The target was an N-acetyltransferase from Microbulbifer.

Target sequence: MDIRQAIESDLEGMWSLFSVVRNRGDLPFSHKISREVFSAQWLNDDLQTYVTEELPHLLGVYKLGVNFPGIHSHVATANFLVHTDVRDRGVDRALVQHAVARAQDAGYLEMQFNYVPSDNEPVITLYTELGFTIIKTLDRAFTDPLGRLQDAYVMQRFLQ

Starting minibinder sequence: MKFFKDKIEDLKKLKEEYSKLGESELVEELDKLIKLFEEVVKKGKITSEEIKEGEKIVDKAKEIAKKIPNREDVLNNLTQIENKLFDLEAHR

Computed backbone of the complex, before any changes:
Amino acid sequence: MDIRQAIESDLEGMWSLFSVVRNRGDLPFSHKISREVFSAQWLNDDLQTYVTEELPHLLGVYKLGVNFPGIHSHVATANFLVHTDVRDRGVDRALVQHAVARAQDAGYLEMQFNYVPSDNEPVITLYTELGFTIIKTLDRAFTDPLGRLQDAYVMQRFLQ
Amino acid sequence: MKFFKDKIEDLKKLKEEYSKLGESELVEELDKLIKLFEEVVKKGKITSEEIKEGEKIVDKAKEIAKKIPNREDVLNNLTQIENKLFDLEAHR
């Protein structure tokens, strides 16, 4: 599976994937994000953005950058979009492994995922297998597609 | 400081909305956060006491907001503040 840097022409496919993923409730705080805001947040000079594709479609996307810009330059964060139809093909694992490696190469000392939905057991299991641990529970952090309040986890790993 | 400046703006919008809805208890807590963050921005730093004070206000505001029907935006903002205060405490 080839993972490559995103280019501007990928934005349409990235937006399509983002829309699918957010409609399933897997992206806290994504409900009101416009295409213009999405493009600015997912492809810009402050980020490393990567895609994997099976033409004509993108299978997955991630962005990598500084966690809480302006405060802690040694902590990376990443956000991942994986098409639900390919979740069982190891695309999510490959993207997370790639992101960890890119963060290590960039000199980050830690990697932190914010707002992991507490009911997303497959993602929590994957992150745990890759050395991440839950360091904080954000009580009743967001609403799922059924209108129910859900907790979110903050998960962290050292990048030695 | 950009986070706190941005959140002051967001919280003021929320305060205005909930004032119109008569949610005076929530409005009071949002006002406390606004005033706290305005002092933090003015000083250019946040103290351990201010982090703890912010956490207490957020906890109370979240408890109030869980009981009202139009809660999604205020809960999202309060959760982002909660995570920020946790990050500041954890990575001082």

All structures and binding effects described here were computed rather than measured, and however plausible, they remain predictions.

The first design carried T79W/N83T in binder helix 4. T79 had rested against target Y115, L138 and A141, while N83 had hydrogen-bonded to N114 and Y115 and touched L138. The predicted effect was to weaken binding, and the pair was dropped. The variant could not be placed reliably on the target. Tryptophan may have been too bulky, although neither mutation was tested alone.

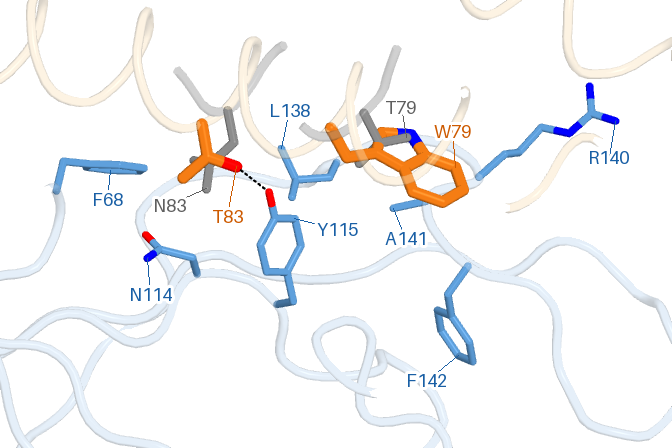
T79W/N83T near target N114, Y115, L138 and A141, with old side chains in gray, new ones in orange and target residues in blue. In every panel, a dashed line is a polar contact in that particular model; the text follows the consensus of the predictions, so the two can differ.

N83R/D87L replaced the same hydrogen-bonding asparagine and an aspartate that lay against target F68. Judged against the starting design, it conferred diminished predicted binding and was set aside. No dependable bound structure emerged. One possibility is that the long, charged arginine fitted poorly beside target Y115 and L138.

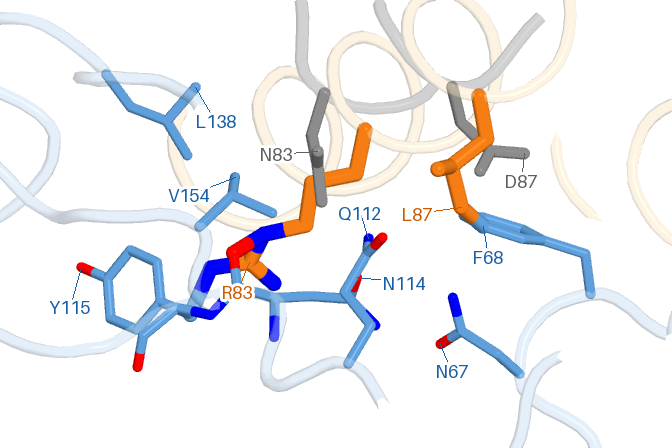
N83R/D87L with target F68, Q112, N114, Y115 and L138.

In E72Q/H91E, binder E72 had only grazed target H31 and T143, whereas H91 had contacted target H72 and hydrogen-bonded to E110. When the pair was introduced, modelled binding declined, and it was not kept. The binding mode was uncertain, but a glutamate at position 91 could have been repelled by target E110.

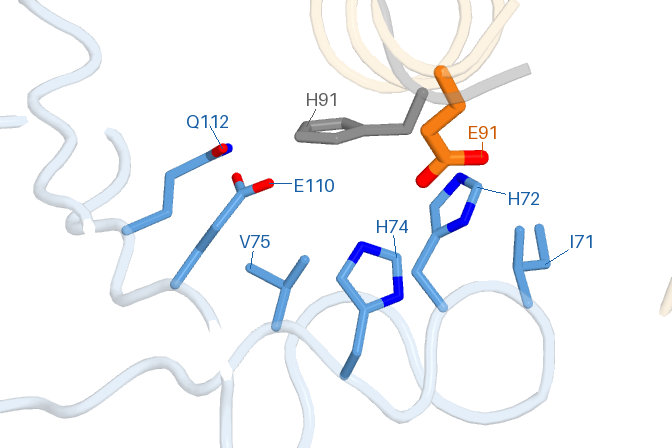
H91E, overlaid on the earlier design's pose, near target H72, V75 and E110.

T79A/E82A shortened two binder side chains that met target L138, with T79 also reaching Y115 and A141. Its computed effect was weaker binding, so the starting design stood. The complex was not modelled with confidence. The alanines presumably left the hydrophobic surface around target L138 less well covered.

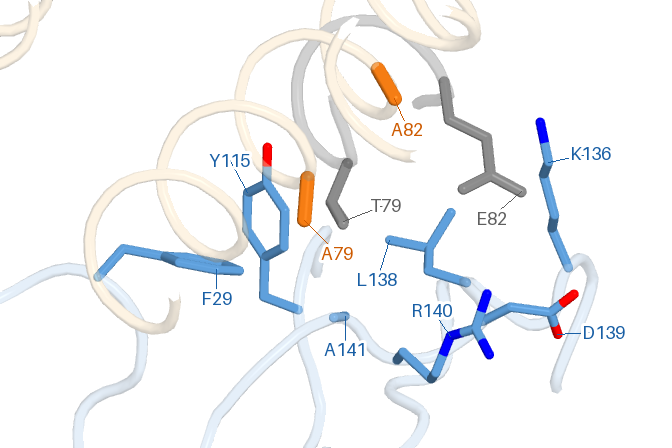
T79A/E82A beside target Y115, K136, L138 and A141.

T79I/D87S changed the threonine next to target Y115, L138 and A141 and the aspartate next to F68. Relative to the starting design, it reduced predicted binding and was discarded. With no reliable placement, the loss could not be traced to particular contacts or to either mutation.

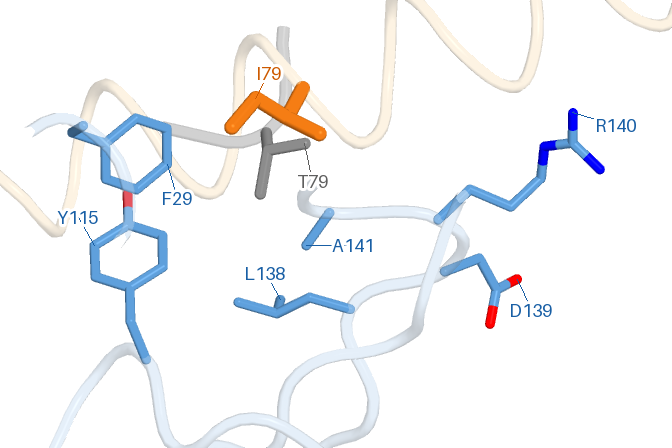
T79I among target F29, Y115, L138 and A141.

E72I/Q80I put isoleucines in place of a glutamate at the fringe of target H31 and T143 and a glutamine lying against target F29. With these introduced, expected binding declined, and neither was retained. The bound arrangement was unresolved. These positions may prefer polar side chains that remain partly in water.

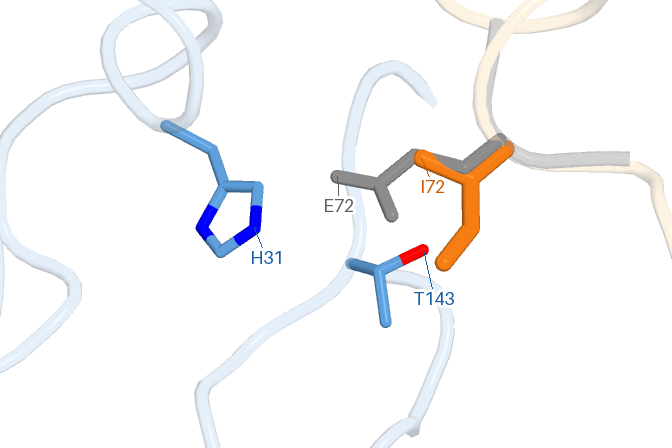
E72I, superposed on the earlier design's pose, with target H31 and T143.

F86Y added a hydroxyl to the binder ring that sat against target I135 and K136. What this did in the prediction was weaken binding, and phenylalanine stayed. No trustworthy pose was obtained, but the hydroxyl may have crowded the contact or shed water without finding a hydrogen-bond partner.

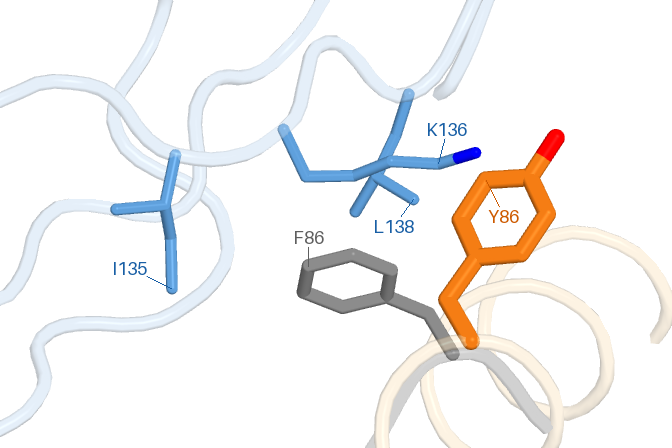
F86Y, laid onto the earlier design's pose, near target I135, K136 and L138.

E72D shortened the binder glutamate that brushed target H31 and T143, preserving its charge. Compared with the starting design, it gave poorer computed binding and was rejected. The variant had no well-defined position on the target, and the marginal contacts of E72 did not explain the loss.

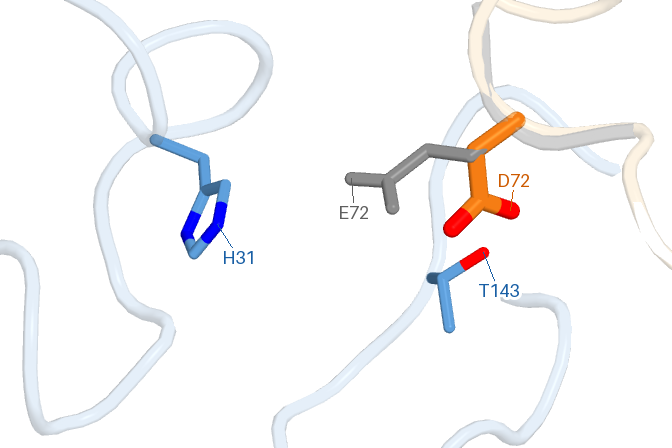
E72D, overlaid on the earlier design's pose, beside target H31 and T143.

D87F exchanged the binder aspartate lying against target F68 for an aromatic ring. When it was introduced, predicted binding improved greatly, and the variant became the best design so far. F87 contacted target H72 and V75 as well as F68, and binder E82 gained a salt bridge to target K136. The ring probably buried a largely nonpolar patch that had been a poor environment for a carboxylate.

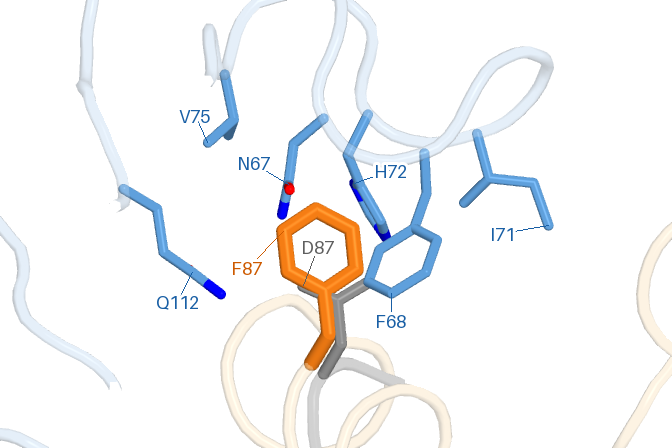
D87F with target F68, H72 and V75.

F87Q replaced that ring, which lay against target F68, H72 and V75, with a neutral amide. The modelled effect was to weaken binding sharply, and F87 was retained. The variant could not be positioned with confidence. Since both aspartate and glutamine fared much worse than phenylalanine, the site appeared to need nonpolar bulk, beyond the mere absence of charge.

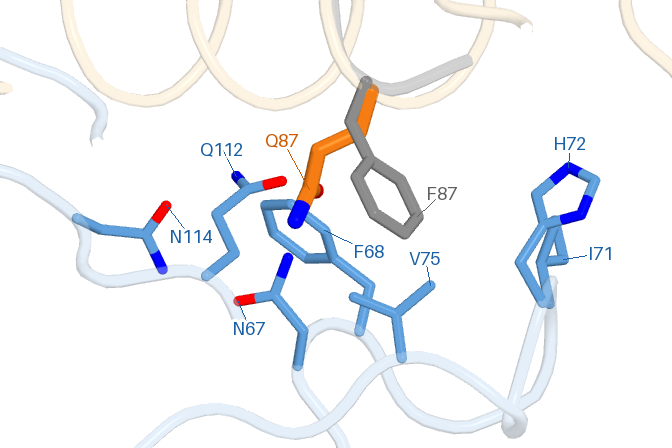
F87Q, superposed on the earlier design's pose, near target F68, H72 and V75.

E72Q/E82K altered the glutamate skimming target H31 and T143 and the one that touched target L138 and paired with K136. Judged against the best design so far, it conferred greatly diminished predicted binding and was dropped. No reliable complex resulted. Lysine at position 82 could have turned attraction to target K136 into repulsion, though E72Q may also have contributed.

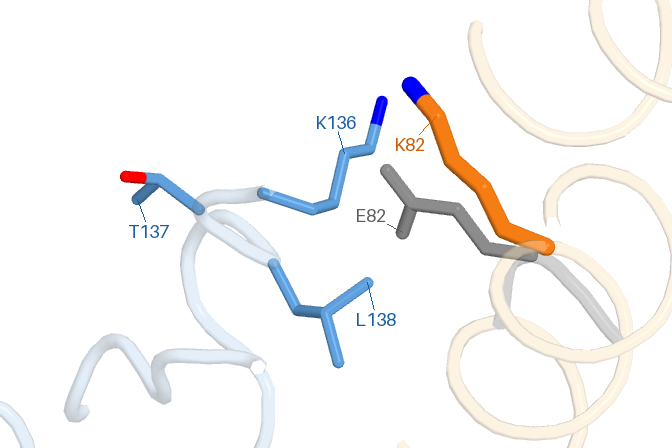
E82K, laid onto the earlier design's pose, with target K136, T137 and L138.

F86P substituted proline for the binder ring resting on target I135 and K136. On its introduction, computed binding declined steeply, and it was not kept. The pose was again uncertain. Proline lacks both the aromatic surface and a backbone amide hydrogen, so it probably cost contact and distorted helix 4 next to F87.

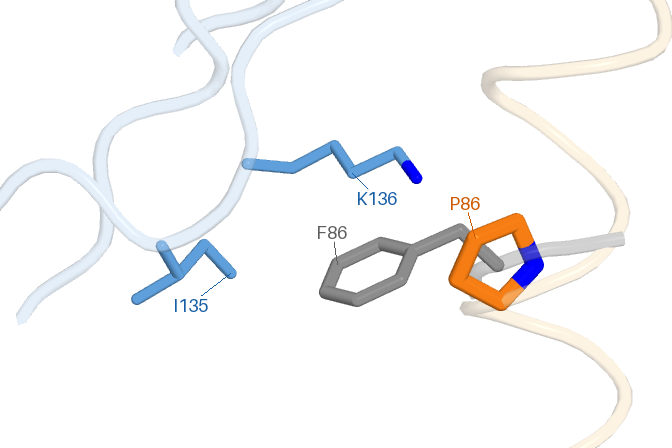
F86P, overlaid on the earlier design's pose, beside target I135 and K136.

K84Y/L88V changed a lysine that leaned on target F68 and a leucine that met target I71. The predicted effect was to strengthen binding substantially, and both mutations were carried forward with D87F. Y84 spanned target F68 and I71, while V88 hardly reached I71. Binder E63 gained a salt bridge to target R140, and F87 now touched target Q112. Aromatic packing by tyrosine was a plausible cause, perhaps with the smaller valine making room, but their contributions were not separated.

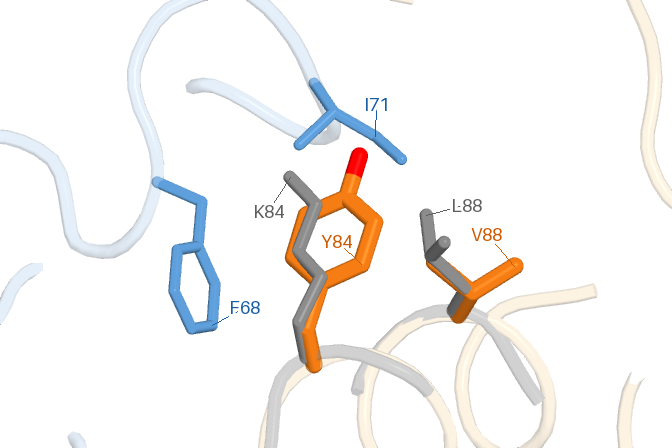
K84Y/L88V with target F68 and I71.

In L75I/N83L, binder L75 had only light contact with target R140, A141 and L149, while N83 hydrogen-bonded to N114 and Y115 and touched L138. Against the best design so far, the pair conferred improved modelled binding and was adopted. I75 lay against target F142 and L149, and L83 nestled among F68, N114, Y115, L138 and V154. Binder K62 gained a hydrogen bond to the target R140 backbone and F87 reached target N67, while E82 lost its contact and salt bridge with target K136 and E72 left target T143. Better nonpolar packing apparently outweighed the lost polar bonds, although neither mutation could be credited alone.

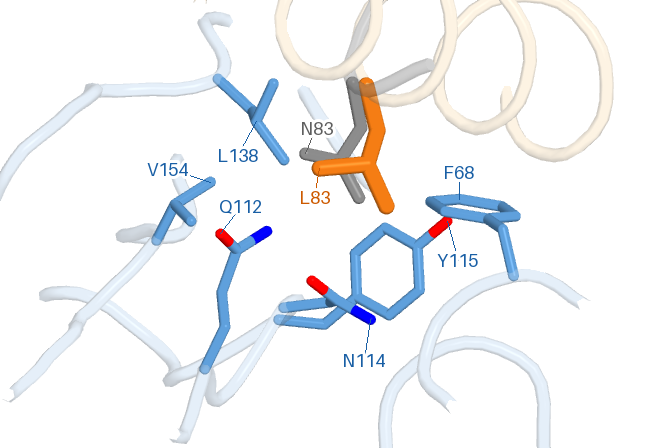
N83L among target F68, N114, Y115, L138 and V154.

K62Y/E82Q replaced a helix 3 lysine, hydrogen-bonded to the backbone of target D139 and R140, and the glutamate beside target L138. When the pair was introduced, predicted binding declined, and it was set aside. Y62 rested on target R140 without those bonds, Q82 still touched L138, and binder I75 lost target F142. The missing backbone bonds may have mattered, though the charge at position 82 changed too.

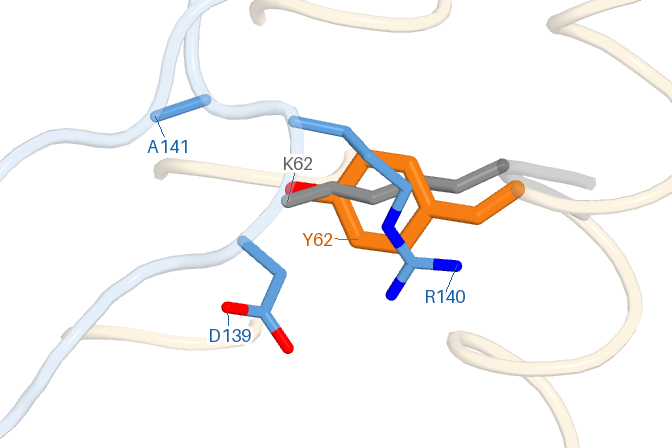
K62Y near target D139, R140 and A141.

E72Q/H91T changed the glutamate now against target H31 and the histidine that touched target H72 and V75 and hydrogen-bonded to E110. Its computed effect was to weaken binding, and it was discarded. Binder Q72 and D73 hydrogen-bonded to target H31, and Q72 also reached T143. T91 hydrogen-bonded to target H72 but reached neither V75 nor E110, and F87 lost target N67. The new bonds seemingly did not make up for threonine's shorter reach, although E72Q might itself have been unfavorable.

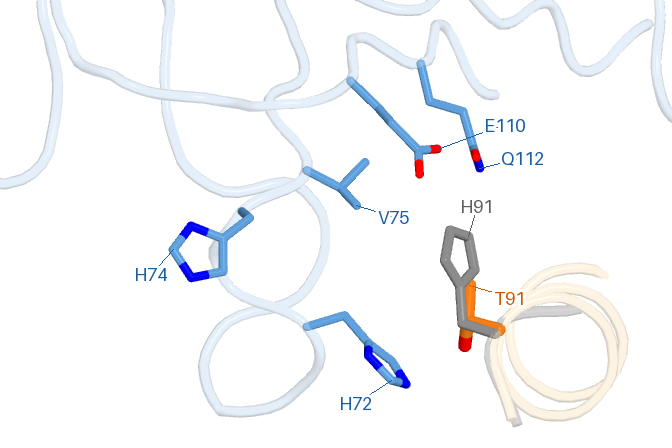
H91T with target H72, V75 and E110.

In R71A/F87Y, binder R71 had hydrogen-bonded to the target G147 backbone and touched L149, while F87 had contacted N67, F68, H72, V75 and Q112. Judged against the best design so far, the pair lowered expected binding and was not retained. A71 made no lasting contact, and Y87 lost target N67 but hydrogen-bonded to the H72 backbone. Binder E72, D73 and I75 lost their links to target H31, K32 and F142, respectively. These losses near position 71 suggested that arginine had steadied that end of helix 4, though a cost from the tyrosine hydroxyl remained possible.

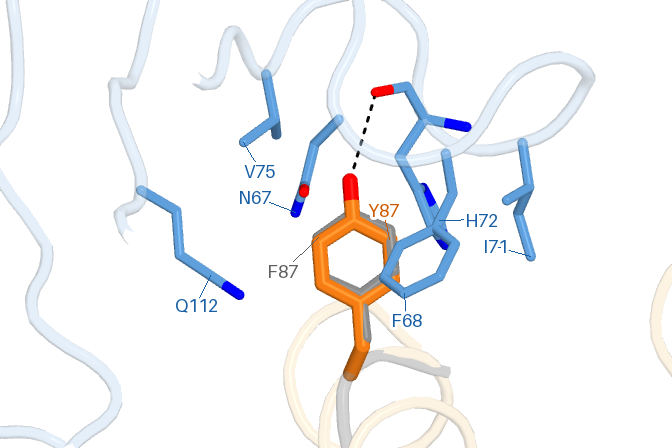
F87Y among target N67, F68, H72, V75 and Q112.

K66E/F86I altered a helix 3 lysine that just reached target L149 and the ring against target I135 and K136. With the pair introduced, modelled binding declined, and it was rejected. E66 touched target L149 and formed a salt bridge to R140, but binder E63 lost its own bridge to that arginine. I86 kept only target K136, and binder T79 lost target L138. The design probably traded one salt bridge for another while giving up hydrophobic contact.

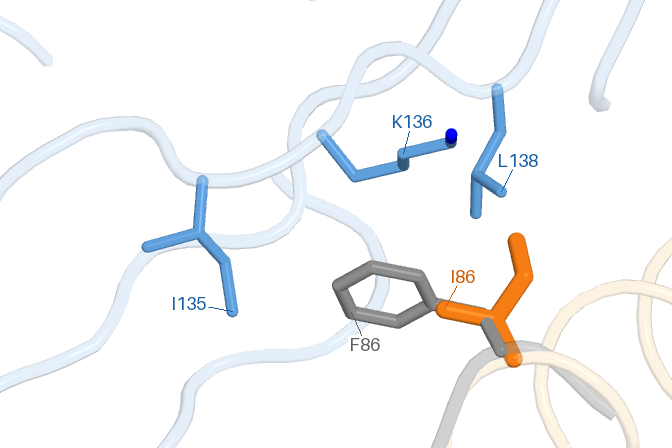
F86I beside target I135, K136 and L138.

The best design overall carried L75I/N83L/K84Y/D87F/L88V. It was predicted to bind far better than the starting design, and its interface was modelled with confidence.

Final sequence: MKFFKDKIEDLKKLKEEYSKLGESELVEELDKLIKLFEEVVKKGKITSEEIKEGEKIVDKAKEIAKKIPNREDVINNLTQIELYLFFVEAHR

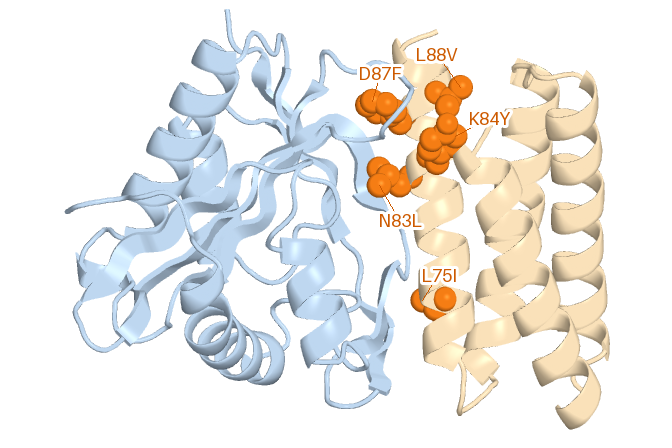
The whole final complex, with the target in pale blue, the binder in pale orange and side chains that differ from the start as orange spheres.

The predictions favored a hydrophobic face on binder helix 4. The clearest preference was for phenylalanine at position 87, against target F68, H72 and V75. Phenylalanine was also preferred at 86, against target I135 and K136. Paired mutations supported tyrosine at 84 with valine at 88, near target F68 and I71, and leucine at 83 with isoleucine at 75, against target Y115 and L138 and against F142 and L149, respectively. The small threonine at 79 stayed, though its replacements were tested only in pairs.

Around this core, the favored design kept polar anchors: binder K62 and R71 bonded to the target backbone, E63 and D73 paired with target R140 and K32, and H91 bonded to target E110. The predictions disfavored aspartate or glutamine at 87, tyrosine or proline at 86, and shortening E72. With less certainty, because other mutations accompanied them, they also argued against removing the anchors at 62, 71 and 91, or placing like charges opposite target K136 and E110.